# Mutations in a minibinder against RsfS

The target was the ribosomal silencing factor RsfS from Planctomycetota.

Target sequence: MIPEKEKKKAENFAVEMARLISDRHFSDVVVLDLCGQNPAVEYLVIATGTSDRQTRSVAEELVKEAKHTGFEAFGKAGCEQGRWILLDFVDVVVHLFESEFREYYDLELLWGDAKQIQWQEN

Starting binder sequence: NRDIREIYWLIMAFIVDVMNEGDYDEESVEEAIEELKEETNLSEEEIEELRGAIYYLVETGDASELLEAFERILAAR

Folding the sequences together gives this model.
Amino acid sequence: MIPEKEKKKAENFAVEMARLISDRHFSDVVVLDLCGQNPAVEYLVIATGTSDRQTRSVAEELVKEAKHTGFEAFGKAGCEQGRWILLDFVDVVVHLFESEFREYYDLELLWGDAKQIQWQEN
Amino acid sequence: NRDIREIYWLIMAFIVDVMNEGDYDEESVEEAIEELKEETNLSEEEIEELRGAIYYLVETGDASELLEAFERILAAR
């Protein structure tokens, strides 16, 4: 629900975050366009790490890199435990899951009818 | 009196924190609900929906009702 120019900026940021997360050996990395179905968020980045220590470490790195590119975190949740970390950059929200937690819970409703965005280009 | 962005953040952070802890006892769940009531403008009906969904999660390990309640609350905004 934002101007097209701002939506493209958010998409580029989401793709950048996905590439960084993938470079840190997270699995099942996806970028989802909510297609205006969520009144608060335009894009989700979702990924699964191997441990709570890895999710916490990468979450810190993502916040630092995002600030450098002009996306300051609105909020951060779950950082102490690291089983599920949410990084809220307003138009883009990043979800990092530890692998056992991700397998245990069915979280598909967070995604709704989202459209998967191609973030890996050849 | 809060905007949609702040409400989204507060409820989502609440859900993430609840699910990270895992084994909430009744006292802890009710404390979290009271904090959410103090921080938001959610209606009594919306709060009761979240409460019921949390107890369902605690009893069954199934988060679907909690996520559905969140989606409905956002859609109503």
């Amino acid at each position: 629900m934002i101007p097209e120019k701002e939506k493209k900026k958010a998409e580029n940021f989401a793709v950048e975050m996905a590439r960084l997360i993938s470079d840190r050996h997270f699995s099942d990395v996806v970028v989802l366009d909510l297609c205006g179905q969520n009144p608060a968020v335009e894009y989700l980045v979702i990924a699964t790490g191997t441990s709570d220590r890895q999710t916490r470490s990468v979450a810190e790195e993502l916040v630092k890199e995002a600030k450098h590119t002009g996306f300051e975190a609105f909020g951060k949740a779950g950082c102490e435990q690291g089983r599920w970390i949410l990084l809220d950059f307003v138009d883009v929200v990043v979800h990092l899951f530890e692998s056992e937690f991700r397998e245990y819970y069915d979280l598909e409703l967070l995604w709704g009818d989202a459209k998967q965005i191609q973030w890996q280009e050849n | 009196n809060r905007d949609i962005r702040e409400i989204y953040w507060l409820i989502m952070a609440f859900i993430v924190d609840v699910m990270n802890e895992g084994d909430y006892d009744e006292e802890s769940v009710e404390e979290a609900i009271e904090e959410l009531k103090e921080e938001t403008n959610l209606s009594e009906e919306e709060i009761e929906e979240l409460r019921g969904a949390i107890y369902y999660l605690v009893e069954t390990g199934d988060a679907s009702e909690l996520l559905e309640a969140f989606e409905r609350i956002l859609a109503a905004r």

All structures and binding outcomes here were computed, and would need testing by experiment.

## W9H/M19A/S64R

In the starting design, the initial baseline, binder W9 lay against target F74–A77, L86 and D88. Binder M19, also in helix 1, met target W84, F101 and Y105, while S64 in helix 4 grazed target L109. With W9H/M19A/S64R, predicted binding was weaker. Histidine hydrogen-bonded to target D88 but lost A77 and L86, alanine lost F101, and arginine found no steady partner. Reduced packing may have been responsible.

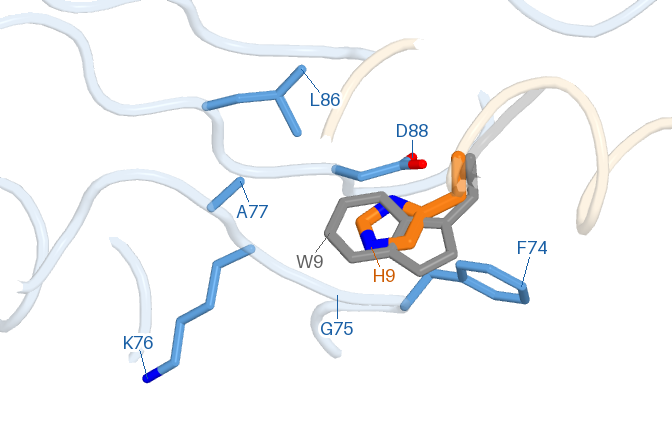
W9H beside target F74–A77, L86 and D88, with the old side chain gray, the new one orange and target residues blue. In every panel, a dashed line is a polar contact in that particular model; the text goes by what most predictions agree on, which may be fewer bonds.

## E6Y/M19Y/L67T

This variant replaced binder E6, which brushed target F74, M19 in its aromatic patch, and L67, which rested on target L107, L109 and L110. It was inferior by the score. Binder Y6 remained peripheral, Y19 exchanged target F101 for L107, and T67 lost L107. A poorer hydrophobic fit was plausible, although no mutation was isolated.

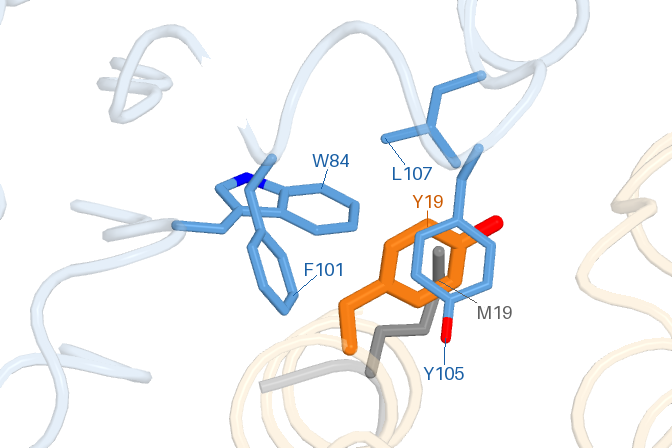
M19Y with target W84, F101, Y105 and L107.

## E71L

Binder E71, in helix 4, scarcely reached target L109. Mutation to leucine left predicted affinity essentially unchanged. Leucine settled against L109 while binder M12 lost target W84, possibly offsetting the gain.

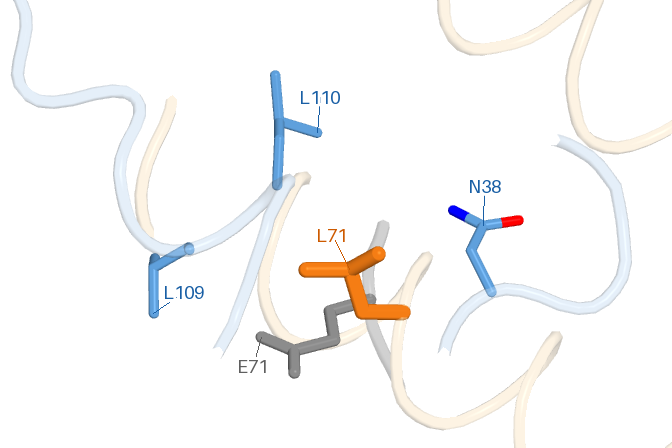
E71L with target N38, L109 and L110.

## A75E

A75E altered a helix 4 residue with no lasting target contact. The variant was comparable to the baseline by the score. Glutamate also stayed clear of the target, which probably explained why its charge was tolerated.

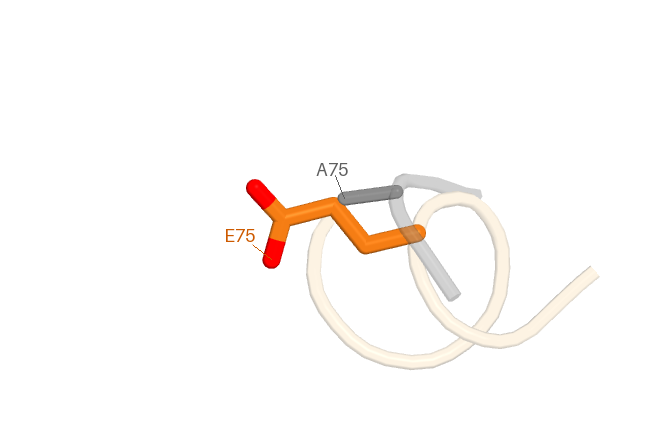
A75E, with no target residue near enough to draw.

## E6D/N20K/L74V

Binder N20 touched target Q81 and W84 and hydrogen-bonded to the backbone of R83 and W84. Binder E6 only skimmed target F74, as L74 did target N38 and P39. After E6D/N20K/L74V, predicted binding was far weaker. The binder could not be placed reliably, so disruption of the asparagine's hydrogen bonds remained a conjecture.

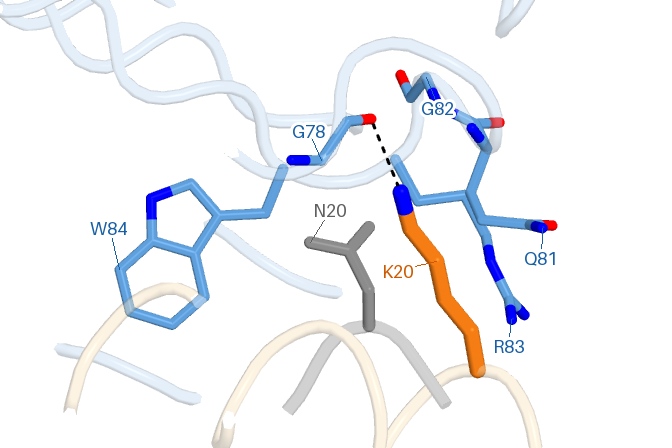
N20K with target G78 and Q81–W84.

## M19L/N20L/E68D

Here binder M19, on the aromatic patch, and the hydrogen-bonding N20 became leucines, while E68, which touched target L109, became aspartate. Predicted affinity was much lower. Binder L19 lost target F101, D68 disengaged, and L20 contacted target Q81, R83 and F101 without hydrogen bonds. Leucine's side chain cannot replace an amide's polar interactions, a likely part of the penalty.

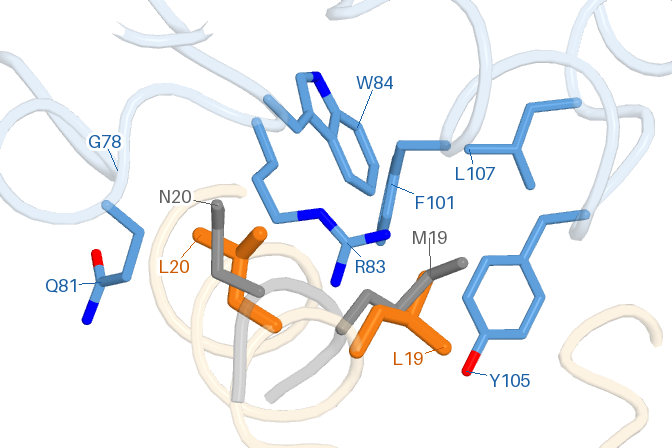
N20L and M19L with target residues including Q81, R83, W84, F101 and Y105.

## D17N

Binder D17, in helix 1, made glancing contact with target A77 and G78. Predicted binding was about as strong with asparagine. The contact stayed marginal, suggesting that the charge mattered little.

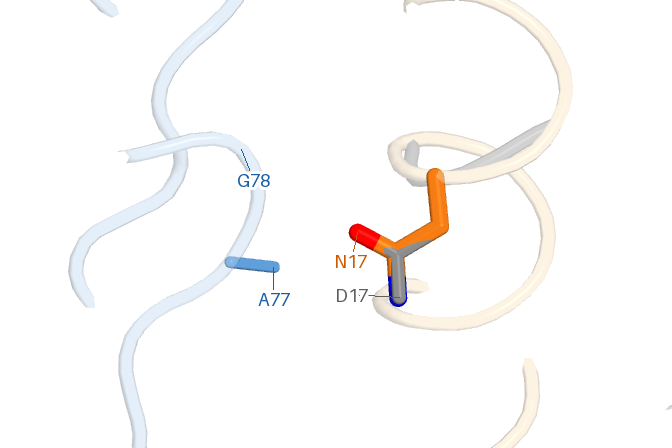
D17N with target A77 and G78.

## Y8R

Y8R removed a helix 1 ring that lay on target A40, V41 and V93. By the score, this variant was inferior. Arginine hydrogen-bonded to the backbone of target A40 and V90 and formed a salt bridge with D88, but binder R5 lost its own links to A40 and D88. The new residue apparently displaced its neighbour while sacrificing hydrophobic packing.

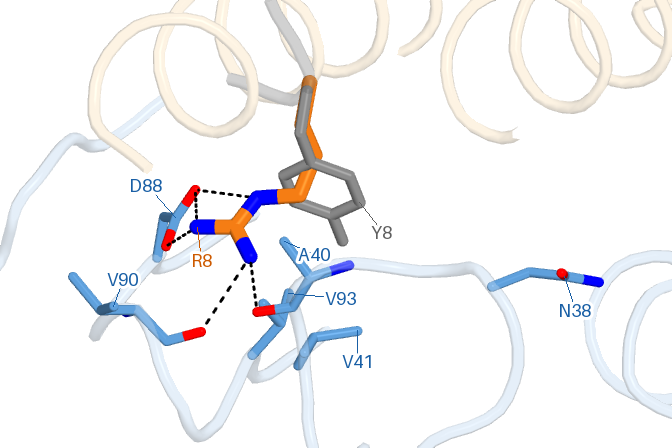
Y8R with target N38, A40, V41, D88, V90 and V93.

## E21M

The baseline was still the starting design, in which E21 of helix 1 hydrogen-bonded to target Q81. Methionine gave higher predicted affinity, and E21M was carried forward. It only brushed target R83, but binder Y24 gained a hydrogen bond to target Y105, while binder Y8 and N20 shed some packing. The benefit may therefore have been indirect.

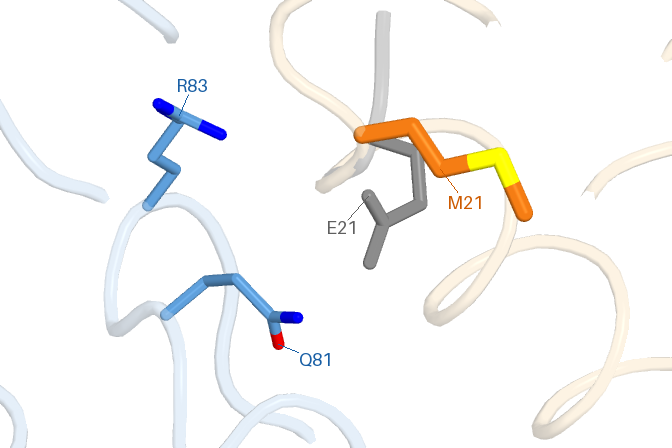
E21M with target Q81 and R83.

## A63I/S64R/E71L

Binder loop residue A63 grazed target Y105 and L107, binder S64 grazed target L109, and binder E71 had no steady contact. The triple mutation was inferior by the score to the E21M baseline. Isoleucine engaged target L107, and both arginine and leucine engaged L109, yet the hydrogen bond from binder Y24 disappeared. That loss perhaps outweighed the added packing.

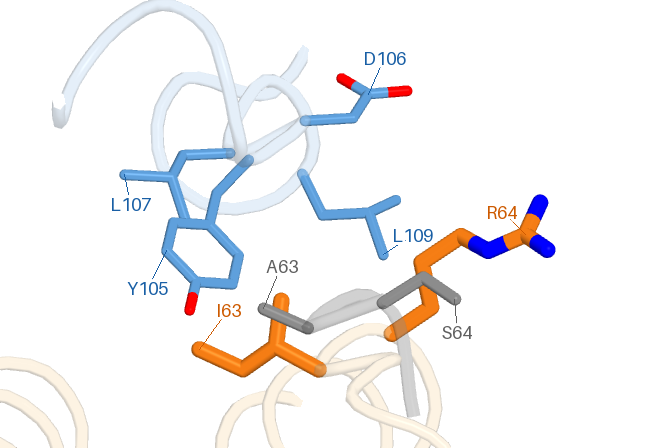
A63I and S64R with target Y105, D106, L107 and L109.

## W9H

W9H alone replaced the tryptophan spanning target F74–A77, L86 and D88. Predicted affinity hardly moved, and the baseline kept tryptophan. Histidine retained target F74, G75 and D88, and its new hydrogen bond to D88 may have compensated for the smaller ring. The earlier W9H/M19A/S64R penalty thus more likely involved the other mutations.

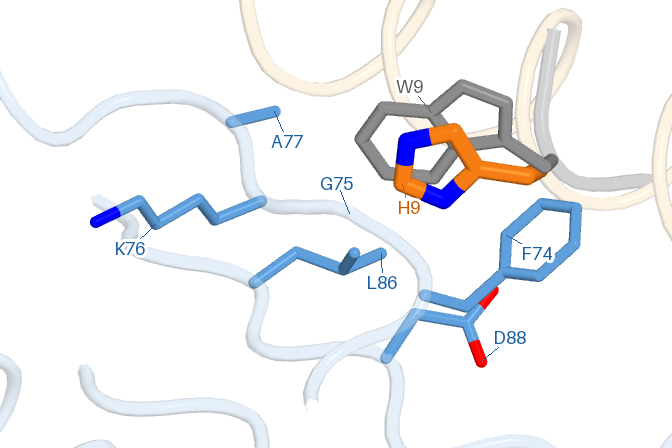
W9H with target F74–A77, L86 and D88.

## D17N/G61S/L67E

Binder D17 lightly touched target A77 and G78, as binder loop residue G61 did target Y104 and Y105. Binder L67 sat on target L107, L109 and L110. D17N/G61S/L67E was superior by the score and became the baseline.

Serine packed against target Y105 and formed a backbone-to-backbone hydrogen bond with D106. Glutamate kept target L109 and L110, and asparagine remained marginal. Binder L57 and A63 gained target L107 and binder L66 gained L110, although binder M12 and E68 lost contacts. Since D17N had been neutral alone, G61S, L67E or both probably seated this region more closely.

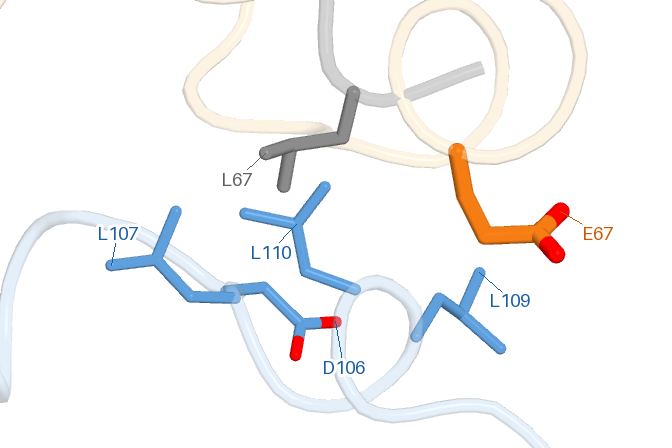
L67E with target D106, L107, L109 and L110.

## E6I

In the new baseline, E6 of helix 1 had no persistent target contact. Isoleucine there made predicted binding far weaker. It found no partner either, but elsewhere binder Y24 lost its hydrogen bond and binder L57 left target Y105 and L107, while binder I4, N17 and M19 gained contacts. Local contacts did not explain so large an effect.

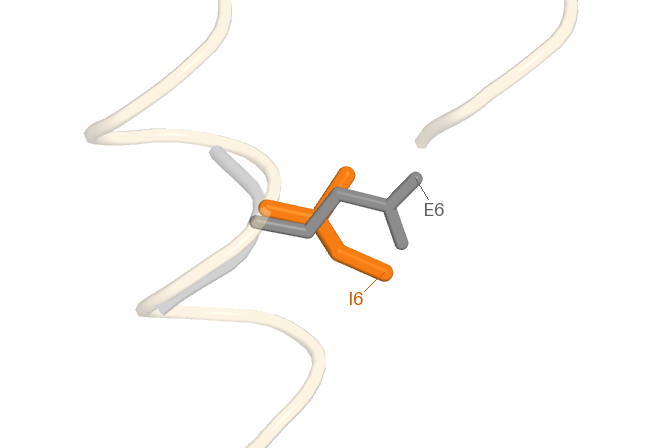
E6I, with no target residue close enough to show.

## A63I

Binder A63 now rested against target L107 and L110. When it alone became isoleucine, predicted affinity was lower. Both contacts survived, but binder L57 lost target L107, binder L66 lost target L110, and binder S61 lost its hydrogen bond. The branched side chain probably held the loop away from the target.

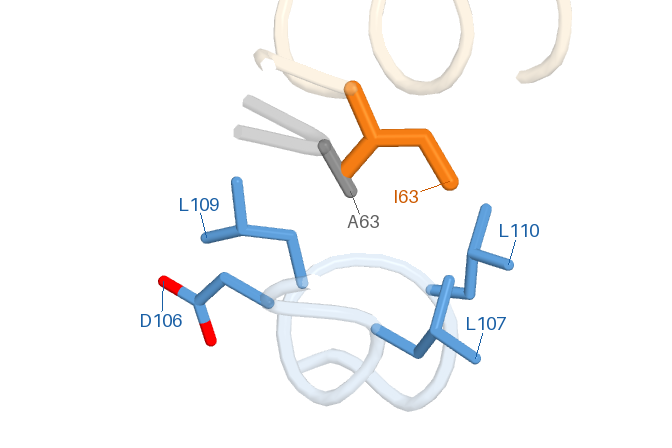
A63I with target D106, L107, L109 and L110.

## Y8H/S64R/E71L

These mutations replaced binder Y8, which covered target A40 and V41, binder S64, at the edge of target L109, and the unengaged E71. The variant was greatly inferior by the score. Histidine kept only target A40, arginine made no steady contact, and leucine reached target W111. As with Y8R, binder R5 lost target A40 and D88, suggesting that tyrosine helped position it.

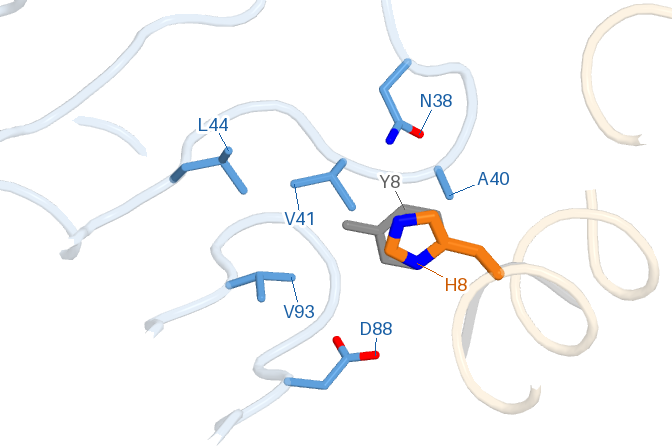
Y8H with target N38, A40, V41, L44, D88 and V93.

## W9H/M19A/E44D

This variant changed binder W9, on the target strands around F74 and L86, binder M19, on target W84, F101 and Y105, and the noncontacting E44 of helix 3. Predicted binding was weaker. Histidine again hydrogen-bonded to target D88, alanine lost Y105, and aspartate stayed unengaged. Binder Y24, L57 and L66 also lost contacts. Given the tolerance of W9H alone, M19A was the likeliest cause.

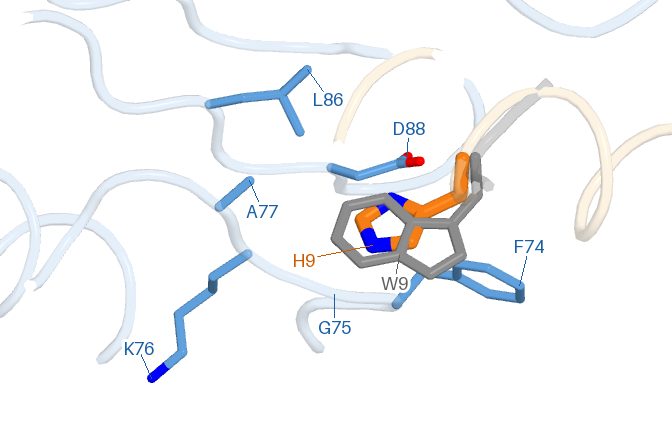
W9H among target F74–A77, L86 and D88.

## E6I/M21E/E71L

Binder M21, which skimmed target R83, reverted to glutamate alongside mutations of E6 and E71, neither in steady contact. Predicted affinity was far lower. Glutamate regained its hydrogen bond to target Q81, isoleucine grazed F74, and leucine had no lasting partner. Binder Y24 and L57 lost target Y105, and binder E67 lost target L110. E6I, costly on its own, could have accounted for the decline.

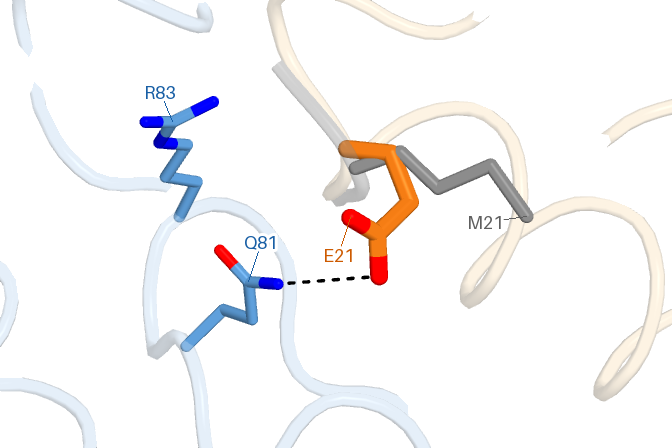
M21E with target Q81 and R83.

## What the predictions favored

The best design carried D17N/E21M/G61S/L67E, with stronger predicted binding than the start and a confidently modelled interface.

Final binder sequence: NRDIREIYWLIMAFIVNVMNMGDYDEESVEEAIEELKEETNLSEEEIEELRGAIYYLVETSDASELEEAFERILAAR

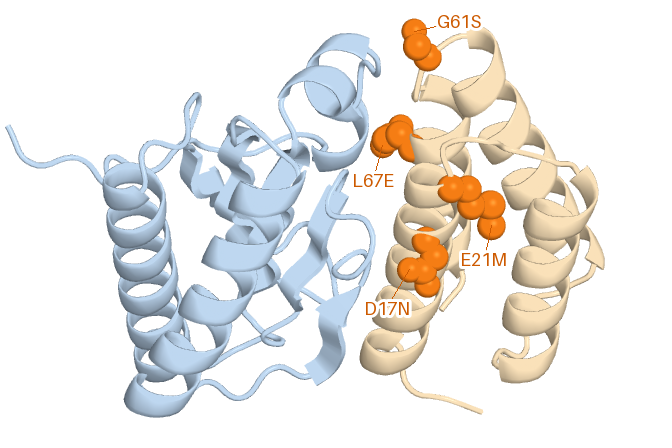
The final complex, with the target pale blue, the binder pale orange and side chains differing from the start as orange spheres.

Binder helix 1 carried much of the interface. Its R5 paired with target D88, and its I4, M12, I15 and V16 supplied nonpolar packing, although none was mutated. The predictions favored tyrosine at binder position 8 over target A40 and V41, and accepted tryptophan or histidine at 9. Evidence from combined mutations supported methionine at 19 against the target's aromatic patch and asparagine at 20 for backbone hydrogen bonds. Methionine was preferred to glutamate at 21.

Against target Y105–L110, the predictions favored a closely seated binder loop and helix 4, with a small alanine at 63 and the combination of serine at 61 and glutamate at 67, supported by binder Y24, L57 and L66. They disfavored E6I, Y8R and A63I individually, as well as every variant that replaced binder E6, M19 or N20 or contained S64R. Adding hydrophobic contact at binder position 71 brought no predicted advantage.